Scientist: A lysine on a helix of the stress-induced protein OsmC sits surrounded by residues of a 79-residue minibinder, and I want to understand the site around it.

The target is: MTSKITYNGNLRTTCEHIKSGNTFITDAPTDNNGKGEAFSPTDTVVTALASCMLTVMGIKADQLNVDMINATAEVVKIMASNPRRISKIDMVIKLPKSYDEKTKSILEHTANTCPVHFSLHPDIEKNISFVYG

The starting binder is: DKDAKELKKLKKKLEKLKEIFKKVKRKKLRKQMVKNLEMGIKAAEIYLKGETTDEEYKIIIDELRQSIEQFEYIAKKNN

Predicted structure:
Amino acid sequence: MTSKITYNGNLRTTCEHIKSGNTFITDAPTDNNGKGEAFSPTDTVVTALASCMLTVMGIKADQLNVDMINATAEVVKIMASNPRRISKIDMVIKLPKSYDEKTKSILEHTANTCPVHFSLHPDIEKNISFVYG
Amino acid sequence: DKDAKELKKLKKKLEKLKEIFKKVKRKKLRKQMVKNLEMGIKAAEIYLKGETTDEEYKIIIDELRQSIEQFEYIAKKNN
């Protein structure tokens, strides 16, 4: 079992990672009857994409013996209507160093082929840029 | 050498997949797949052009093999 999700009322959930016991809370967004006081469910989707991208980049960085500690991703979720859906994800990934061209090429490639990127609906437009050092 | 030949084969495979996806009718799928394939082709070119160690070859070869599996899976599902 990966996780247990409990509806707490007031459009909020508690999400537990069973193996670790770690939790986080969701809240509906302000444009869909919520108070926007935590990640919305669709916020977790775009955040998971960024987290997956940084994670697979970290795996490659370790293989290349390069350091990417303090790399960040800044994410903007863009919704559409009819139907209500994530239509676009704008992302800037900031790396702490300037690396050689071989390192940059494999880091960017592995990020754009990470499992979450592969799993997301192809109609979602993904505008991902990388900034170094 | 052997690793450079393998990477060239993988690059050619990416180029063939790119031509397949250029014909996909779904515009957003086509654009996303062509862009990702071009990134893989560019990465292969960078590794073939420069001084690349045996270990660096293993890393890019494994990377491109995994991504080719993804592209082939998507190509089958859209057929």
């Amino acid at each position: 079992m990966t996780s247990k999700i409990t509806y707490n009322g007031n459009l909020r959930t508690t999400c537990e990672h069973i193996k670790s016991g770690n939790t986080f809370i969701t809240d509906a967004p302000t444009d869909n009857n919520g108070k926007g006081e935590a990640f919305s469910p669709t916020d977790t989707v775009v955040t998971a994409l960024a987290s997956c991208m940084l994670t697979v980049m970290g795996i490659k960085a370790d293989q290349l013996n390069v350091d990417m500690i303090n790399a960040t991703a800044e994410v903007v979720k863009i919704m559409a209507s009819n139907p209500r859906r994530i239509s676009k994800i704008d992302m800037v990934i900031k790396l702490p160093k300037s690396y050689d061209e071989k390192t940059k090429s494999i880091l960017e490639h592995t990020a754009n082929t990470c499992p979450v990127h592969f799993s997301l609906h192809p109609d979602i437009e993904k505008n991902i840029s990388f900034v170094y050092g | 050498d052997k690793d450079a030949k393998e990477l060239k084969k993988l690059k050619k495979k990416l180029e063939k997949l790119k031509e397949i996806f250029k014909k996909v009718k779904r515009k957003k799928l086509r654009k996303q797949m062509v862009k990702n394939l071009e990134m893989g082709i560019k990465a292969a070119e960078i590794y073939l052009k420069g001084e690349t160690t045996d270990e660096e070859y293993k890393i890019i070869i494994d990377e491109l093999r995994q991504s080719i599996e993804q592209f082939e899976y998507i190509a089958k599902k859209n057929n």

Colleague: That is target K102. Binder helices 2 and 3 lie along its helix, past target I106 and H109, and reach toward target F118 and D123. All structures and binding outcomes here are computed, with no experiment behind them. Each variant is built on the best design so far, the baseline, and compared with it.

Scientist: Does the Y47R/Y73F variant bind more tightly or more loosely than the start?

Colleague: Far more loosely, by prediction. Binder Y47, on helix 2, rests against target K102 and hydrogen-bonds to its backbone, while Y73, on helix 3, meets target F118. The variant cannot be placed reliably, so its contacts are unknown. An arginine may be repelled by that lysine, but neither substitution is tested alone.

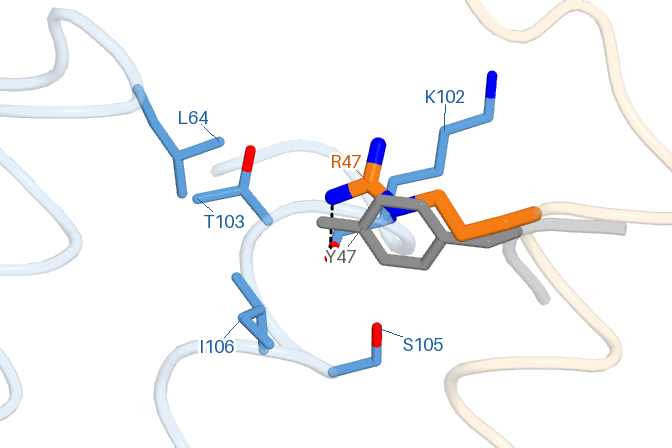
Binder Y47R near target K102, S105 and I106, with the old side chain gray, the new one orange and target residues blue. Each close-up shows one of several predicted models, with close polar atoms joined by dashes; the text follows the consensus of the predictions, so the two can differ.

Scientist: Does Y47F/I60V reduce affinity?

Colleague: No, it raises predicted affinity, and both substitutions enter the baseline. Without the hydroxyl, binder F47 gives up the backbone hydrogen bond but lies against target I106 as well as K102. V60, on helix 3, keeps the isoleucine's contact with target I106. Binder T52 gains a hydrogen bond to K102, while binder A43 leaves target S105. A nonpolar ring plausibly suits this patch, though the credit belongs to the pair.

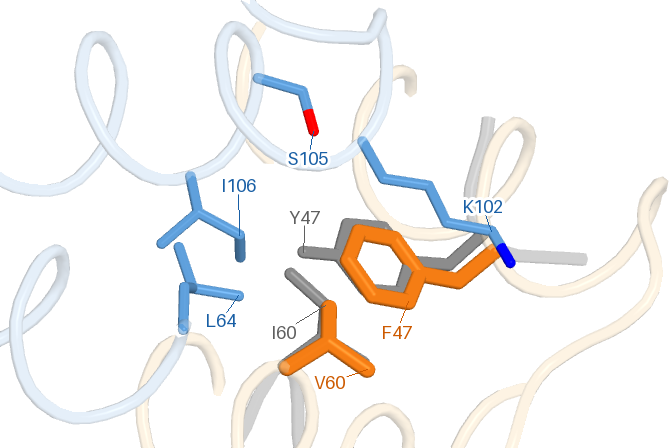
Binder Y47F/I60V with target L64, K102, S105 and I106.

Scientist: How does L64R/I74V compare with that new baseline?

Colleague: It falls far short in predicted affinity. On helix 3, binder L64 only grazes target H109, whereas R64 presses against it and forms a hydrogen bond. V74 still meets target F118, as I74 does. Some packing appears elsewhere, but binder Y73 leaves F118, and binder E63 loses its salt bridge to target K60 and a hydrogen bond to target T110. The arginine may disturb that polar network, although its effect isn't isolated.

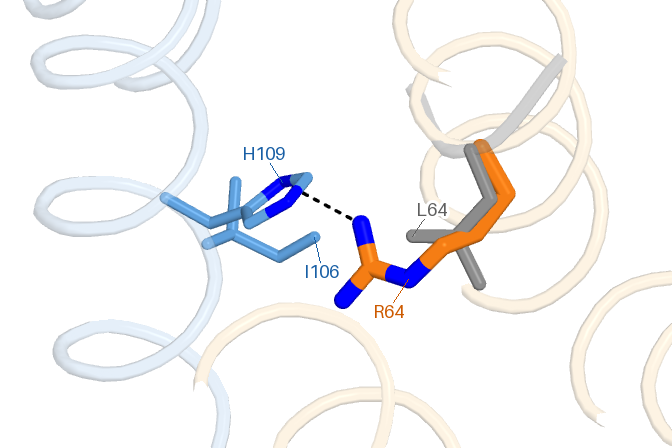
Binder L64R beside target I106 and H109.

Scientist: What is the expected effect of E56K/I59V?

Colleague: It is expected to diminish binding. Both positions are on helix 3. Binder E56 forms a salt bridge with target K102; K56 instead pairs with target D100 and contacts target T103 and L64. V59 retains contact with target Q63 and L64 and adds I106. Binder T52 also loses its bond to K102, so the new contacts may not make up for those the lysine loses.

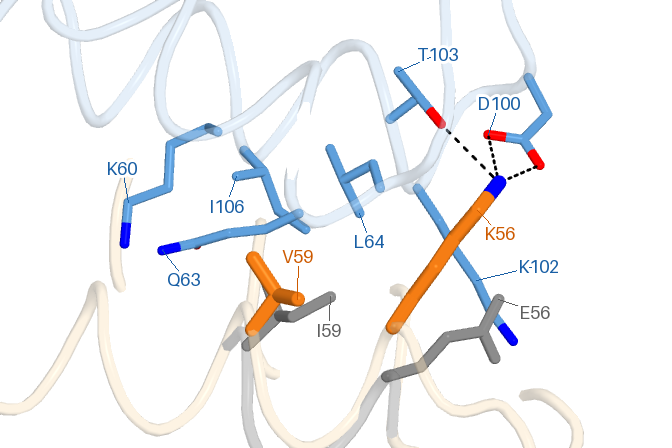
Binder E56K/I59V among target Q63, L64, D100, K102, T103 and I106.

Scientist: Is binding tighter or looser with N36I?

Colleague: Tighter in the model, so N36I joins the baseline. Binder N36, on helix 2, hydrogen-bonds to the backbone of target N112, while I36 just brushes target H109, N112, T113 and H117. Such light contacts don't readily explain the gain. Perhaps a nonpolar side chain is cheaper to shield from water here than an amide.

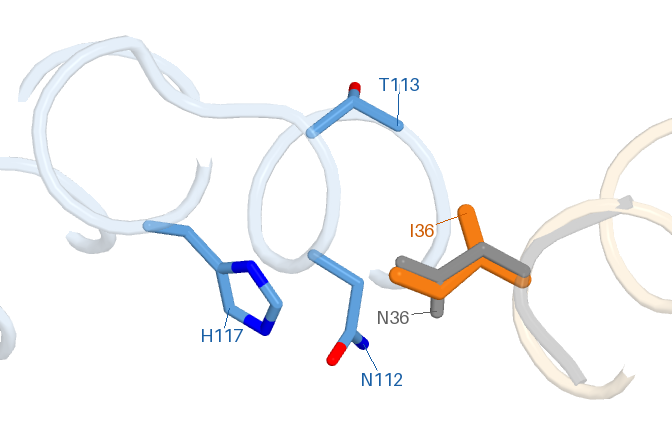
Binder N36I facing target N112, T113 and H117.

Scientist: Does M39K/F47Y lower affinity?

Colleague: Yes, predicted affinity drops sharply. Binder M39, on helix 2, lies across target E108, H109 and N112, but K39 hardly reaches E108 and N112. Y47 recovers its bond to the backbone of target K102 and loses I106. Binder T52 and E63 lose hydrogen bonds too. Both substitutions add polarity where nonpolar packing may be preferred, and either could be responsible.

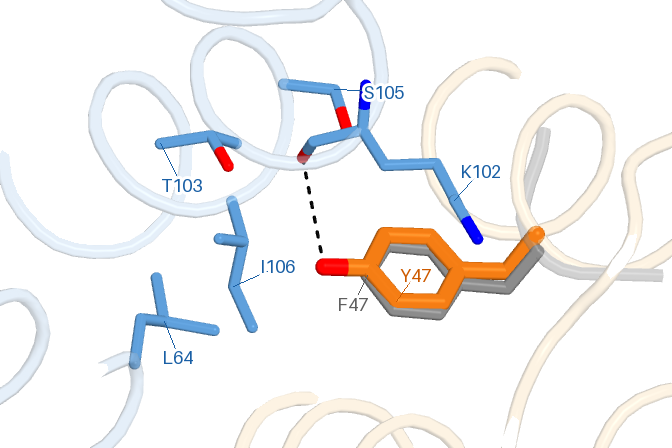
Binder F47Y near target K102, S105 and I106.

Scientist: How does M39L measure up against the baseline?

Colleague: It matches it closely in predicted affinity, and M39 stays. Of the methionine's partners, leucine keeps only target N112, while binder L64 settles against target H109. Apparently the methionine's full reach is dispensable when its replacement is also nonpolar.

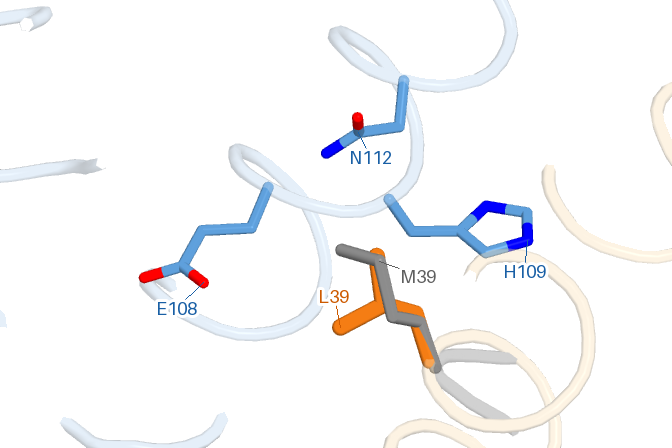
Binder M39L with target E108, H109 and N112.

Scientist: What should K8R do to binding?

Colleague: It is expected to have essentially no effect and isn't kept. Binder position 8 is on helix 1, where neither side chain makes lasting contact with the target, and the charge is unchanged.

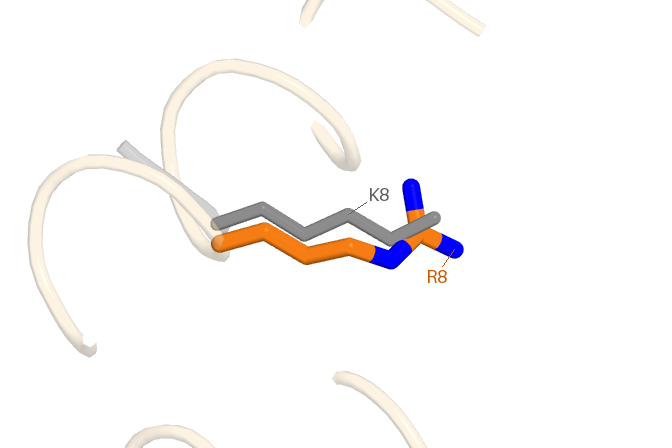
Binder K8R, with no target residue near enough to draw.

Scientist: Does F47V/Y73I hold the target more tightly or more loosely?

Colleague: Much more loosely, the prediction says. Binder V47 still touches target K102 but loses I106, as does binder V60. I73 lacks the tyrosine's contact with target F118, and binder K28 and T52 lose hydrogen bonds. These smaller, branched side chains probably cannot reach as the rings do, though the two effects can't be separated.

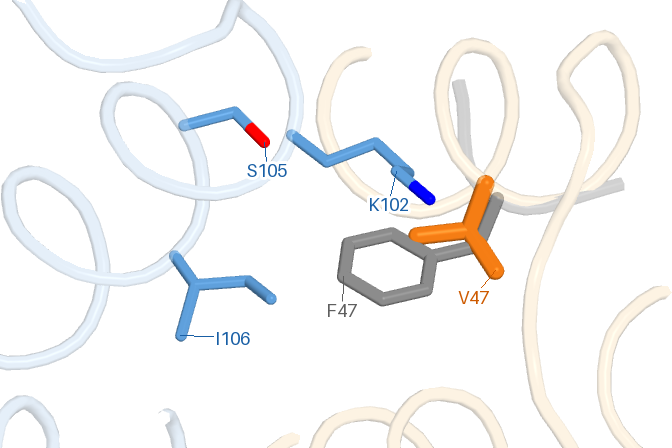
Binder F47V beside target K102, S105 and I106.

Scientist: Does G40N cost any affinity?

Colleague: Yes, a great deal of computed affinity. Binder G40, on helix 2, only skims target H109. N40 sits against that histidine and hydrogen-bonds to it, and binder S67 bonds to it too. However, binder E63 loses its packing against target K60, and binder E56 comes near the like-charged target D100. I infer that a side chain here crowds the histidine and shifts the fit.

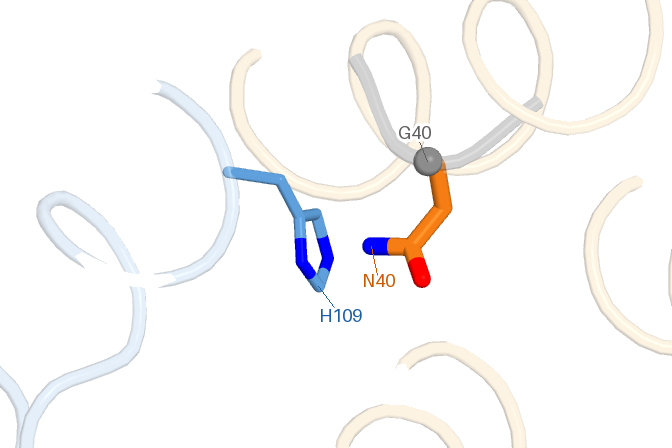
Binder G40N next to target H109.

Scientist: How does E56Y/E63W compare?

Colleague: Its predicted binding falls far below the baseline's. Binder E56 pairs with target K102, and E63, also on helix 3, pairs with target K60 while hydrogen-bonding to H109 and T110. No dependable arrangement emerges for the variant. Bulky neutral rings cannot form those salt bridges, which is a plausible cause.

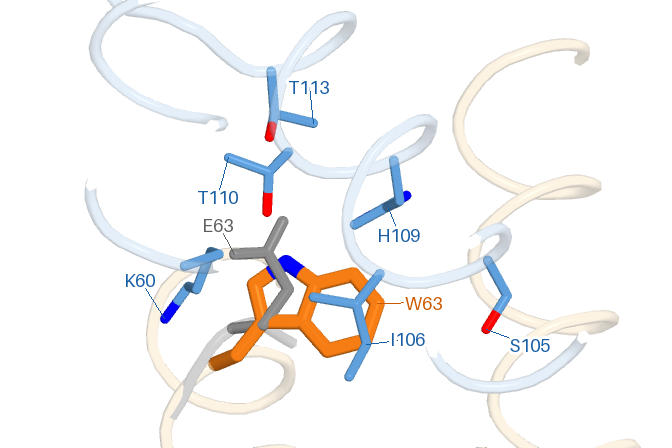
Binder E63W amid target K60, I106, H109 and T110.

Scientist: What effect is expected from T52S?

Colleague: Practically none on predicted binding, so T52 remains. In the binder loop between helices 2 and 3, serine hydrogen-bonds to target K102 just as threonine does. Both offer a hydroxyl, and the extra methyl seems to matter little.

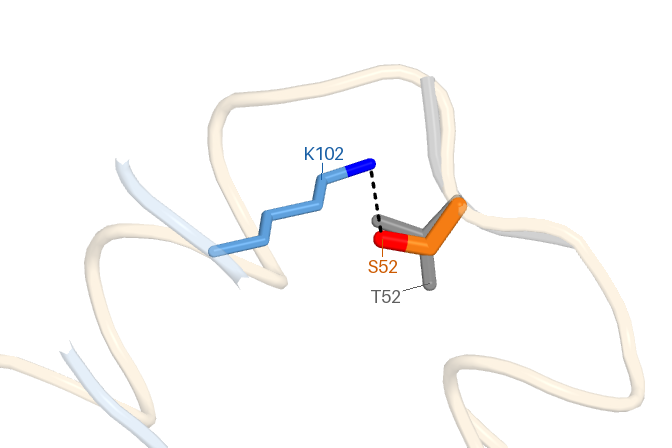
Binder T52S beside target K102.

Scientist: Does M39E/E51K tighten or loosen binding?

Colleague: It is predicted to loosen it. Binder E39 trades the methionine's packing for a hydrogen bond to target N112, and target H109 bonds to binder S67 in place of E63. Binder loop residue 51 holds target K102 through its backbone either way. Repulsion might contribute at either position, with E39 near target E108 and K51 near K102.

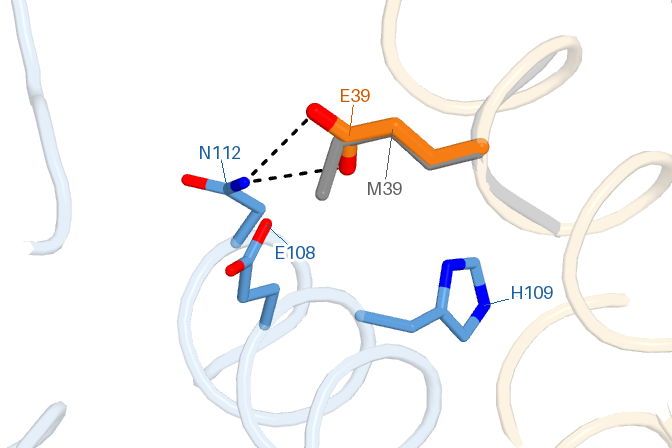
Binder M39E facing target E108, H109 and N112.

Scientist: Does V24I/E55K reduce affinity?

Colleague: No, modelled affinity stays about the same, and the baseline stands. Binder loop position 24 has no persistent target contact before or after. On helix 3, K55 gains a hydrogen bond to the backbone of target Q63 that E55 lacks, with no evident benefit.

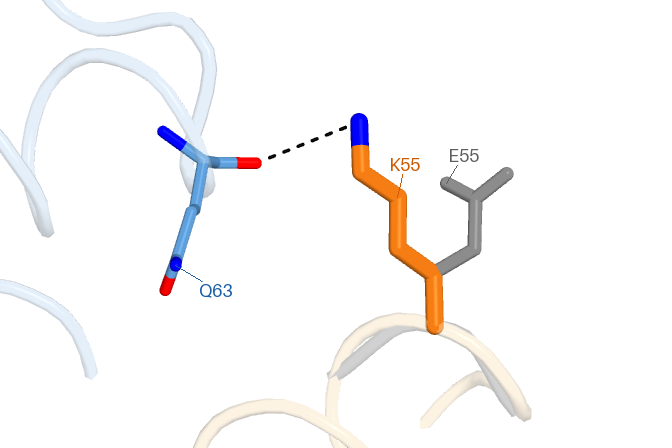
Binder E55K near target Q63.

Scientist: How does E63Y compare with the baseline?

Colleague: It falls far short in computed affinity. Like the glutamate, binder Y63 lies against target K60, I106, H109 and T110 and hydrogen-bonds to the last two, but the salt bridge to K60 is gone. Binder Q70 also loses its bond to the backbone of target T113. New contacts with H109 don't compensate, suggesting that the glutamate's charge, its smaller size or both matter.

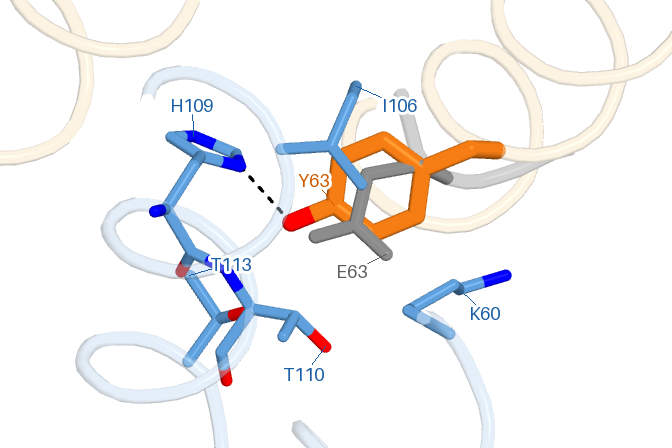
Binder E63Y among target K60, I106, H109, T110 and T113.

Scientist: What is the expected effect of D1S?

Colleague: No appreciable change in predicted binding, and it isn't adopted. At the binder's N terminus, neither aspartate nor serine stays in touch with the target.

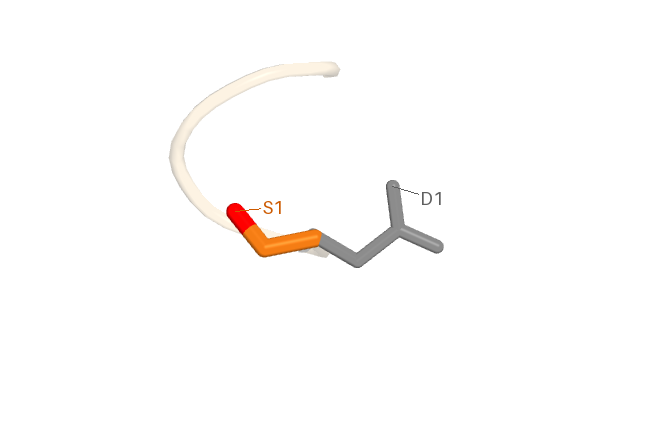
Binder D1S, with no target residue close enough to show.

Scientist: Which design comes out best overall?

Colleague: The one carrying N36I/Y47F/I60V, which has a confidently modelled interface and is predicted to bind far better than the start.

Its sequence is: DKDAKELKKLKKKLEKLKEIFKKVKRKKLRKQMVKILEMGIKAAEIFLKGETTDEEYKIVIDELRQSIEQFEYIAKKNN

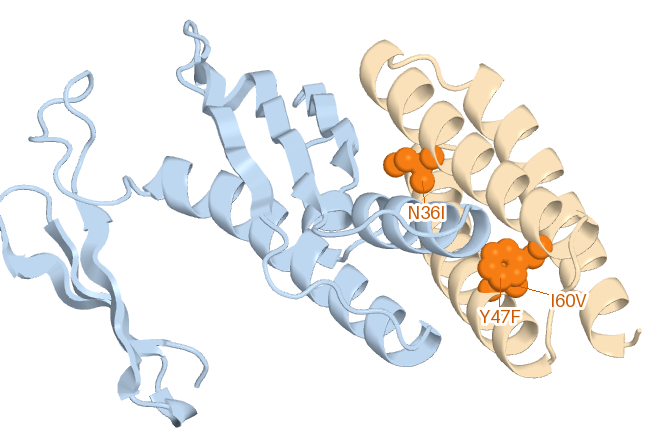
The whole final complex, with the target pale blue, the binder pale orange and the N36I/Y47F/I60V side chains as orange spheres.

Scientist: So what does this target want from a binder?

Colleague: The predictions favor acidic partners for its lysines: binder E63 for target K60, with hydrogen bonds to H109 and T110, and binder E56 for target K102, supported by a hydroxyl at binder position 52. They favor nonpolar side chains along helix 2, namely isoleucine at 36, methionine or leucine at 39, and phenylalanine at 47, which joins V60 against target I106. At the far end, binder Q70, Y73 and I74 cover target F118, and binder R26 pairs with target D123, though none of those contacts is tested alone.

They argue against an aromatic ring at binder position 63 and against replacing G40 with asparagine. Less certainly, because the substitutions come in pairs, they disfavor charge at 39, 47 or 64, loss of the acid at 56, and smaller branched residues at 47 and 73. A new hydrogen bond is no assurance of better predicted binding, especially when it disturbs the contacts around target K60 and K102.